# Side-chain swaps in a minibinder for a TcmI family cyclase

The target was a TcmI family type II polyketide cyclase.

Target sequence: MERILVVARMRPSAEAEVAQLFAESDQTELPRLGGAVSRSLFSFHDLYFQLMEVRENAQHTMSQIRRHPEFQRLSERLTEFIEPYDPQTWRSPRDAMAREFYRWEAEPGGSPVHLVDDREGR

Starting binder: SLKMSKEEFQEMLKDPDNRELYESAMKKAEEKKSLRYVFRFLFAEFLNFPGLSPAYQDFYRRLYSVVRKKFQ

Backbone model:
């Protein structure tokens, strides 16, 4: 399971409208096509956070996703509410993704933690 | 850090989906006369589905550079 945490800017007054937009899209086949397991949206002051969990073996059908009318509609509407954390420096998705540097998960029987391994040649 | 070469970018444009994204971005830039709008739209597409592969992320970075030069 891969976790992706996106950080951006959004005014708190947009929470309900953005949630509704995602809800309409997430009730279509789009999450299945992309292998999405969960999506959670958070706001804090003028910050926006999206935590998405994606199946690691999901095959992405980007052409099907991008051509989907609901994908296009959501993308157009999101430009009204959310912008990069620093618009001057955003050049790629990686620039908006938080780096995971620690993870702990409870498991049945008090199993060990899942540490993020710091191996050479990341 | 790794930077996508011009040759690698041209190779990625052979994929019809990547070419469609490139052409769509160029069309929006011409239509809106706004580089800022085009990049906000590209950002919005990312927010819509952030589970894109690392190779696609490198394509975005090169795409930004190409669109910026063309729109100047």
């Amino acid at each position: 399971m891969e976790r992706i945490l996106v950080v951006a800017r959004m005014r708190p007054s947009a929470e309900a409208e953005v949630a509704q937009l995602f809800a309409e899209s997430d009730q279509t086949e789009l999450p299945r096509l992309g292998g999405a397991v969960s999506r959670s949206l958070f706001s804090f002051h003028d910050l926006y956070f999206q935590l998405m969990e994606v199946r690691e073996n999901a095959q992405h059908t980007m052409s099907q996703i991008r051509r989907h009318p609901e994908f296009q509609r959501l993308s157009e509407r999101l430009t009204e509410f959310i912008e990069p954390y620093d618009p001057q420096t955003w050049r790629s998705p990686r620039d908006a993704m938080a780096r995971e540097f620690y993870r702990w998960e409870a498991e049945p029987g008090g199993s060990p933690v899942h540490l993020v391994d710091d191996r050479e040649g990341r | 850090s790794l930077k996508m070469s011009k040759e690698e970018f041209q190779e990625m444009l052979k994929d019809p989906d990547n070419r469609e994204l490139y052409e769509s971005a160029m069309k929006k830039a011409e239509e809106k006369k706004s580089l800022r709008y085009v990049f906000r739209f590209l950002f919005a597409e990312f927010l819509n589905f952030p589970g894109l592969s690392p190779a696609y992320q490198d394509f975005y970075r090169r795409l930004y550079s190409v669109v910026r030069k063309k729109f100047q």

All structures and binding effects here were predicted from computer models, and none was measured.

## Mutant 1: Phe39Ile, Pro54Glu and Tyr56Gln

Binder Phe39, in helix 3, only grazed target Trp90. In helix 4, Pro54 brushed target Arg94 and Tyr56 rested on target Met62. With these swaps, the binder was predicted to bind far more tightly, and it became the best design so far.

Ile39 settled against Trp90, Glu54 formed a salt bridge with Arg94, and Gln56 just reached target Arg66. The charge pair and closer packing plausibly helped, though their shares could not be separated.

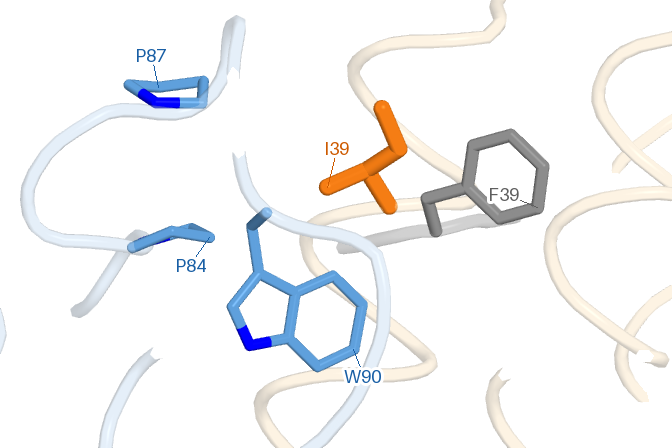
Phe39Ile beside target Pro84, Pro87 and Trp90, with the old side chain gray, the new one orange and target residues blue. In every panel, a dashed line is a polar contact in that particular model; only those that persist from model to model count as bonds in the text.

## Mutant 2: Leu21Met and Leu47Val

Leu21, in helix 2, lay against target Arg66. Leu47, in helix 3, touched target Val6, Tyr48 and Ile82, and its backbone hydrogen-bonded to target Gln50. The predicted change in binding was a decrease, so neither swap stayed.

Met21 kept its contact, but Val47 lost Val6. Valine may have been too short for this hydrophobic patch.

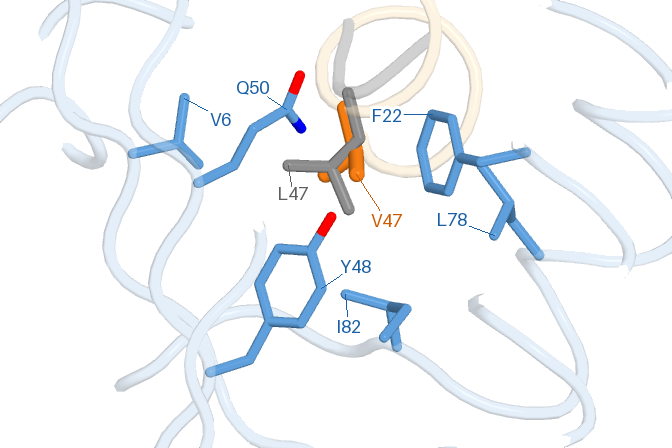
Leu47Val among target Val6, Tyr48, Gln50 and Ile82.

## Mutant 3: Phe41Asp and Glu54Asp

Phe41, in helix 3, skimmed target Ser75, Glu76 and Thr79, while Glu54 paired with target Arg94. All told, this mutant bound more strongly in the model, and both swaps were carried forward.

Asp54 kept the salt bridge, and Asp41 hardly reached Thr79. A shorter acid at 54 might have sacrificed less freedom on pairing, but neither swap was tested alone.

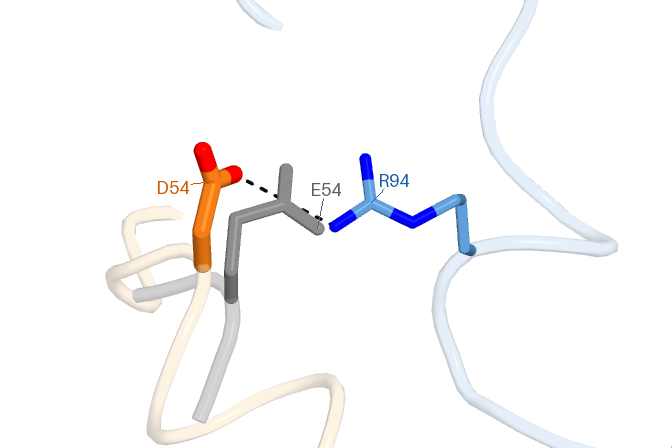
Glu54Asp beside target Arg94.

## Mutant 4: Phe43Trp and Phe49Asp

Phe43, in helix 3, sat among target Ala8, Glu83, Pro84, Trp90 and Ala96. Phe49, in the following loop, contacted target Gly34, Met52, His60, Met62 and Ile65. Judged against the best design so far, the effect was a large reduction in predicted binding.

Trp43 kept its neighbours and added target Ile82, whereas Asp49 traded all of its own for target Phe71. A charge in that greasy pocket was the likelier problem, and the mutant was dropped.

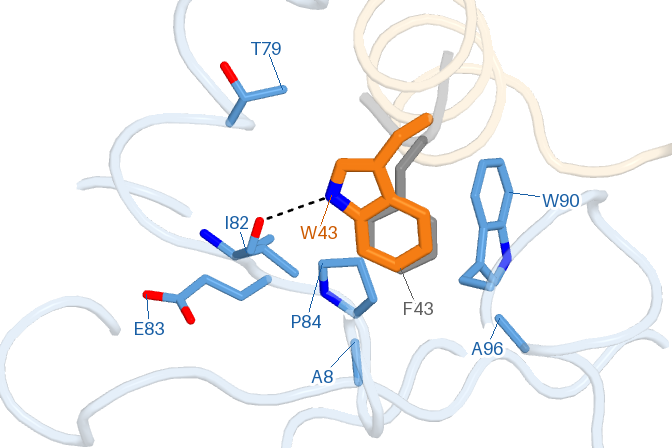
Phe43Trp among target Ala8, Ile82, Pro84 and Trp90.

## Mutant 5: Phe49Leu and Tyr60Trp

Phe49 occupied the pocket around target Met52, and Tyr60, in helix 4, touched target Pro93. As a consequence of these swaps, computed binding worsened, and both were discarded.

Leu49 reached only target Met62 and Phe71, while Trp60 added target Trp90. Leucine probably filled the pocket less completely than an aromatic ring.

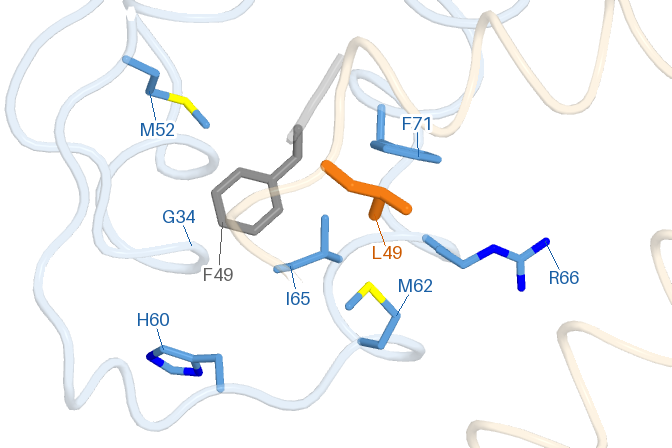
Phe49Leu near target Met52, Met62, Ile65 and Phe71.

## Mutant 6: Pro50Met

Binder Pro50, in the loop, lay on target strand residues Val6, Gln50 and Met52. What this swap did, basically, was cut predicted binding sharply, so proline stayed.

Met50 kept those contacts and added target Ile4, but binder Phe49 lost target Met52 and His60, and binder Asn48 lost its backbone hydrogen bond to target Arg39. Proline's rigidity probably held its neighbours in place.

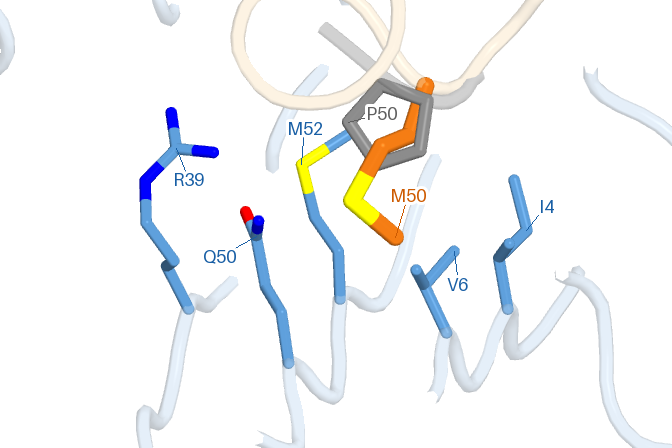
Pro50Met against target Ile4, Val6, Gln50 and Met52.

## Mutant 7: Phe46Ser

Phe46, in helix 3, nestled against target Val6, Pro93 and Met97. With serine there, the binder was expected to bind far more loosely, and this mutant was set aside.

Ser46 retained only Pro93, and contacts shifted at binder Phe43, Ala44 and Asn48. In this background, apparently nothing made up for the missing ring.

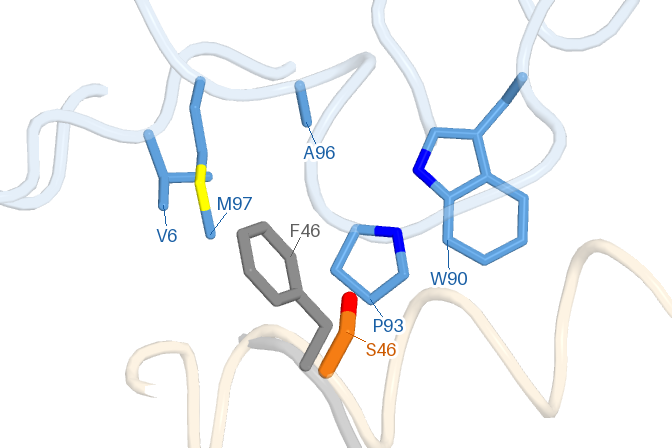
Phe46Ser near target Val6, Pro93 and Met97.

## Mutant 8: Asp41Glu and Ala44Gln

In helix 3, Asp41 grazed target Thr79 and Ala44 touched target Ser75. The predicted change in binding was about nil, so the best design so far stood.

Glu41 found no lasting partner. Gln44 added a hydrogen bond to the backbone of target Glu76, but binder Leu42 lost target Trp90. Gains and losses may have cancelled.

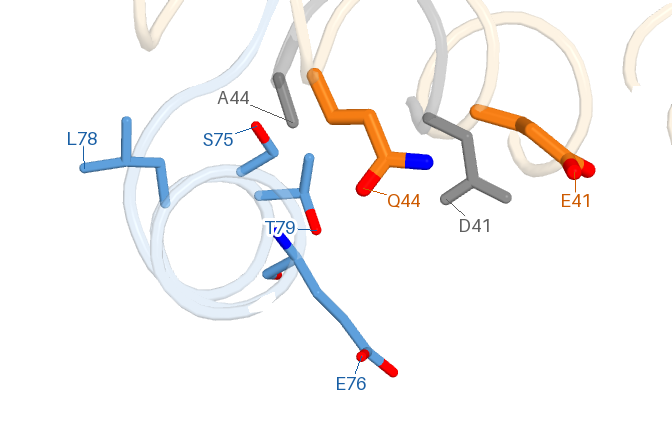
Ala44Gln and Asp41Glu beside target Ser75, Glu76 and Thr79.

## Mutant 9: Phe43Tyr and Glu45Arg

Phe43 sat in the pocket by target Ala8 and Trp90. Glu45, also in helix 3, touched target Phe71 and formed a salt bridge with target Arg66. Overall, the mutant was modelled as binding far more weakly and was not kept.

Tyr43 added a hydrogen bond to the backbone of target Val7, while Arg45 made only glancing contact. Repulsion from Arg66, the cost of burying a hydroxyl, or both could have been responsible.

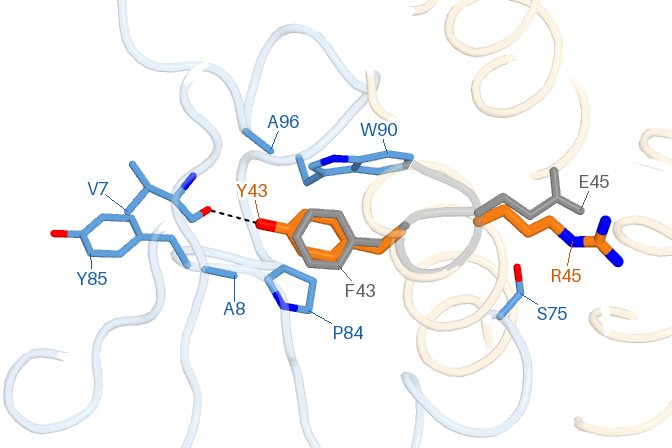
Phe43Tyr and Glu45Arg with target Val7, Ala8, Ser75 and Trp90.

## Mutant 10: Tyr64Gln

Binder Tyr64, in helix 4, leaned on target Trp90 and Arg91. The effect on predicted binding was a steep reduction, so tyrosine remained.

Glutamine kept both contacts and even hydrogen-bonded to the Arg91 backbone, so the contacts did not explain the loss. Perhaps the flat ring covered this target loop better.

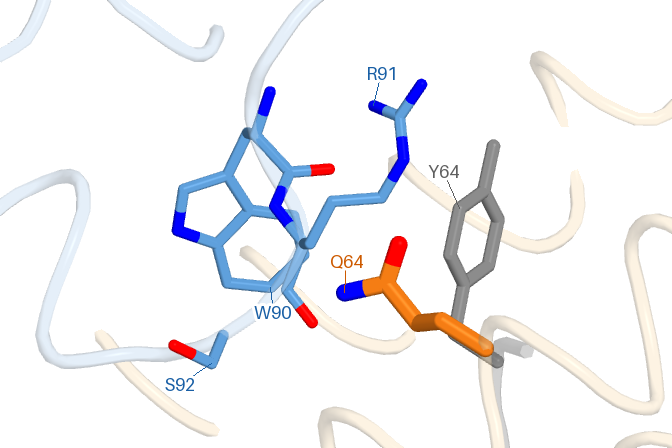
Tyr64Gln beside target Trp90, Arg91 and Ser92.

## Mutant 11: Asn48Glu and Tyr60Trp

Loop residue Asn48 hydrogen-bonded to target Arg39, Ser75 and the Phe71 backbone, and touched target Leu74. Tyr60 met target Pro93. With this pair, computed binding worsened greatly, and neither swap was adopted.

Trp60 again added target Trp90. Glu48 stayed in the site but lost the Phe71 hydrogen bond, probably because a carboxylate cannot donate one. Tyr60Trp appeared in two weakened mutants, however, and may have shared the blame.

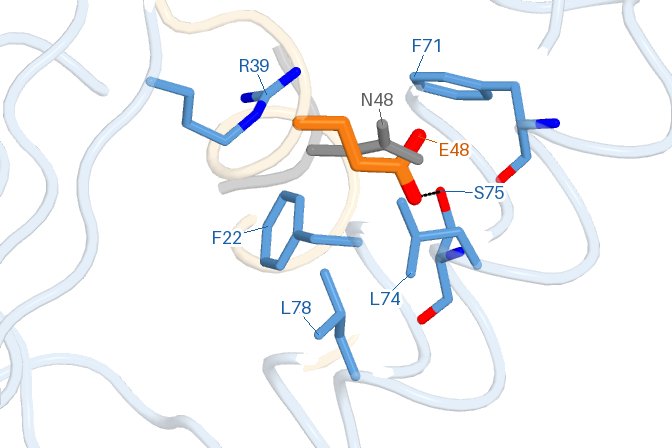
Asn48Glu among target Arg39, Phe71, Leu74 and Ser75.

## Mutant 12: Asp41Phe and Phe46Ser

Asp41 scarcely met target Thr79, while Phe46 contacted target Val6, Pro93 and Met97. What the pair did was boost predicted binding, making this the best design so far.

Phe41 rested on target Ser75, Ser46 kept only Pro93, and helix 2 gained contacts with target Gln64 and Arg67. Phe46Ser alone had fared far worse in the same parent, so Phe41 made the difference. Its modest contact hardly explained that reversal, but moving the bulk along helix 3 may have reseated the binder.

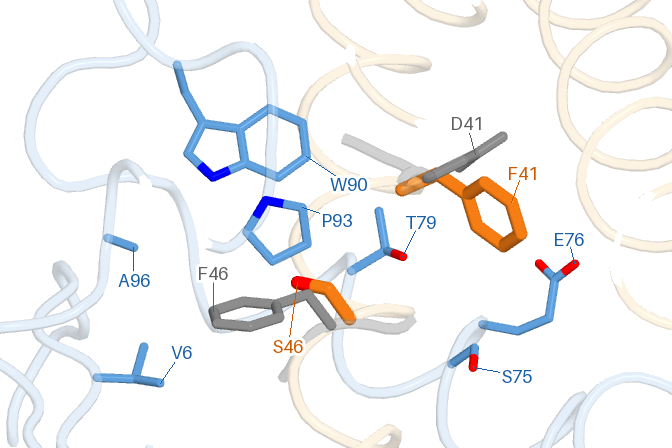
Phe46Ser and Asp41Phe with target Val6, Ser75, Thr79 and Pro93.

## Mutant 13: Arg40Ser and Ser46Thr

Arg40, in helix 3, formed a salt bridge with target Glu83 and hydrogen-bonded to the target backbone at Thr79 and Glu80. Ser46 touched target Pro93. This mutant was predicted to hold the target far more loosely and was dropped.

Thr46 kept Pro93, but Ser40 merely brushed Thr79. Losing arginine's reach and charge seemed the likelier cause.

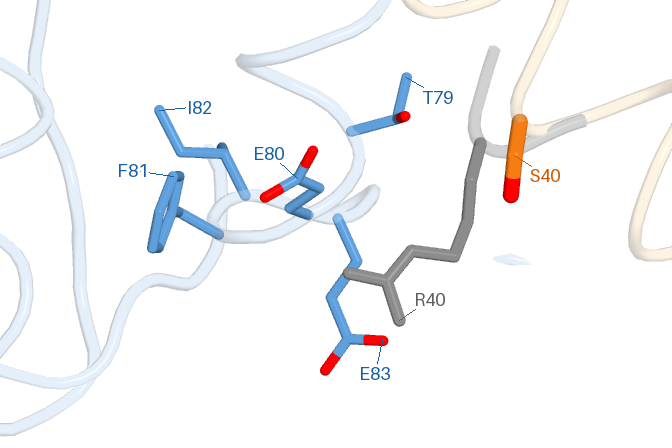
Arg40Ser near target Thr79, Glu80 and Glu83.

## Mutant 14: Asp17Ser and Tyr60Arg

Asp17, in helix 2, hydrogen-bonded to the target backbone at Gln64, Ile65 and Arg66. Tyr60 hydrogen-bonded to target Arg66 and touched target Ser92 and Pro93. The computed change in binding was a large decrease, so both residues stayed as they were.

Ser17 still bonded to Arg66 but lost the wider backbone grip, and Arg60 put a positive charge near that same arginine. Either could have hurt.

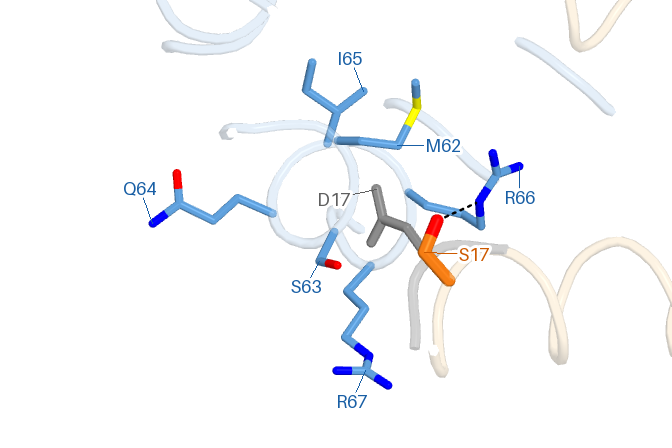
Asp17Ser beside target Ser63, Gln64, Ile65 and Arg66.

## Mutant 15: Glu45Ser

Glu45 paired with target Arg66 and lay against target Phe71 and Ser75. All told, the serine mutant was predicted to bind more strongly, and it became the best design so far.

Ser45 made little contact, but the backbones of binder Leu47 and Asn48 regained hydrogen bonds to target Gln50 and Arg39, respectively. A small residue probably let the loop settle, outweighing the lost salt bridge. That would also fit the poor showing of the Glu45Arg mutant.

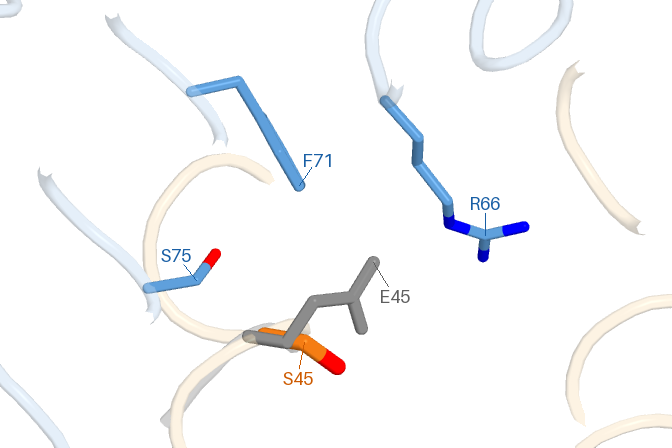
Glu45Ser near target Arg66, Phe71 and Ser75.

## Mutant 16: Asp17Tyr, Tyr37His and Pro50Ser

Asp17 held target Ile65 and Arg66 through hydrogen bonds and a salt bridge. Tyr37, in helix 3, touched target Thr79, and Pro50 covered target Ile4, Val6 and Met52. Against the best design so far, the effect was a large drop in predicted binding, and no swap was kept.

Tyr17 touched only target Phe71, His37 hardly reached Thr79, and Ser50 retained only Met52. Every site lost contact, so each may have contributed.

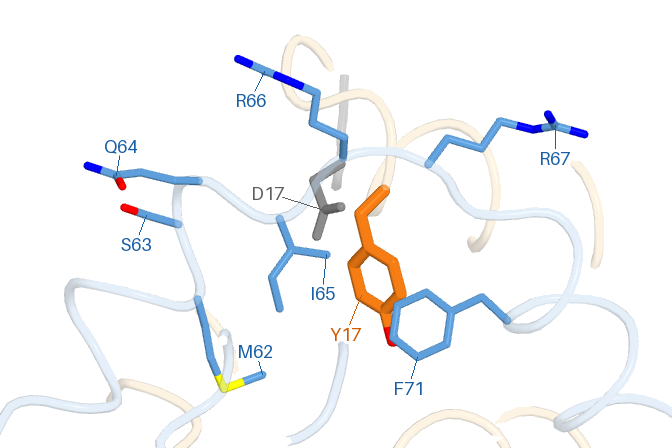
Asp17Tyr near target Ser63, Ile65, Arg66 and Phe71.

## The final design and what the target wanted

Mutant 15 was the best overall, with far stronger predicted binding than the start. It carried Phe39Ile, Glu45Ser, Phe46Ser, Pro54Asp and Tyr56Gln, with position 41 back at phenylalanine.

Final binder: SLKMSKEEFQEMLKDPDNRELYESAMKKAEEKKSLRYVIRFLFASSLNFPGLSDAQQDFYRRLYSVVRKKFQ

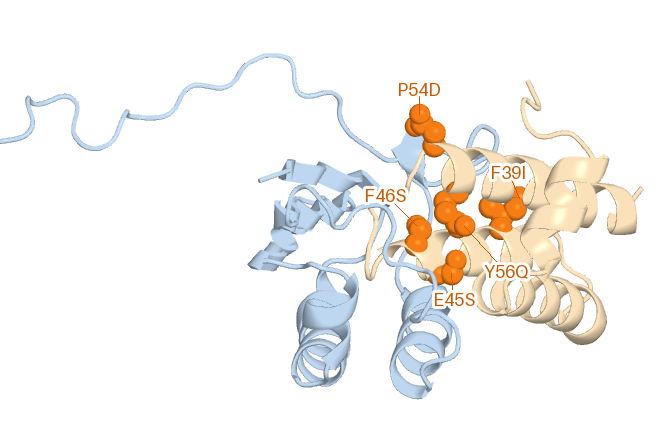
The final complex, with the target pale blue, the binder pale orange and side chains that differ from the start as orange spheres.

At the centre of the interface, the predictions favored hydrophobic binder residues Phe43, Leu47 and Phe49, alongside a hydrogen-bonding Asn48 and a rigid Pro50. They preferred a small serine at 45, and accepted serine at 46 only with Phe41.

Around that centre, the favored designs matched the target's charges, with binder Asp17 facing Arg66, Arg40 facing Glu83 and Asp54 facing Arg94. They also kept binder Tyr60 and Tyr64 against the target loop from Trp90 to Pro93.

Single swaps gave the firmest support for Ser45, Pro50 and Tyr64, while most other preferences rested on combinations. With that caution, the predictions argued against a charged or smaller residue at 49, an acid at 48, larger rings at 43 or 60, a more flexible residue at 50, and positive charge near target Arg66.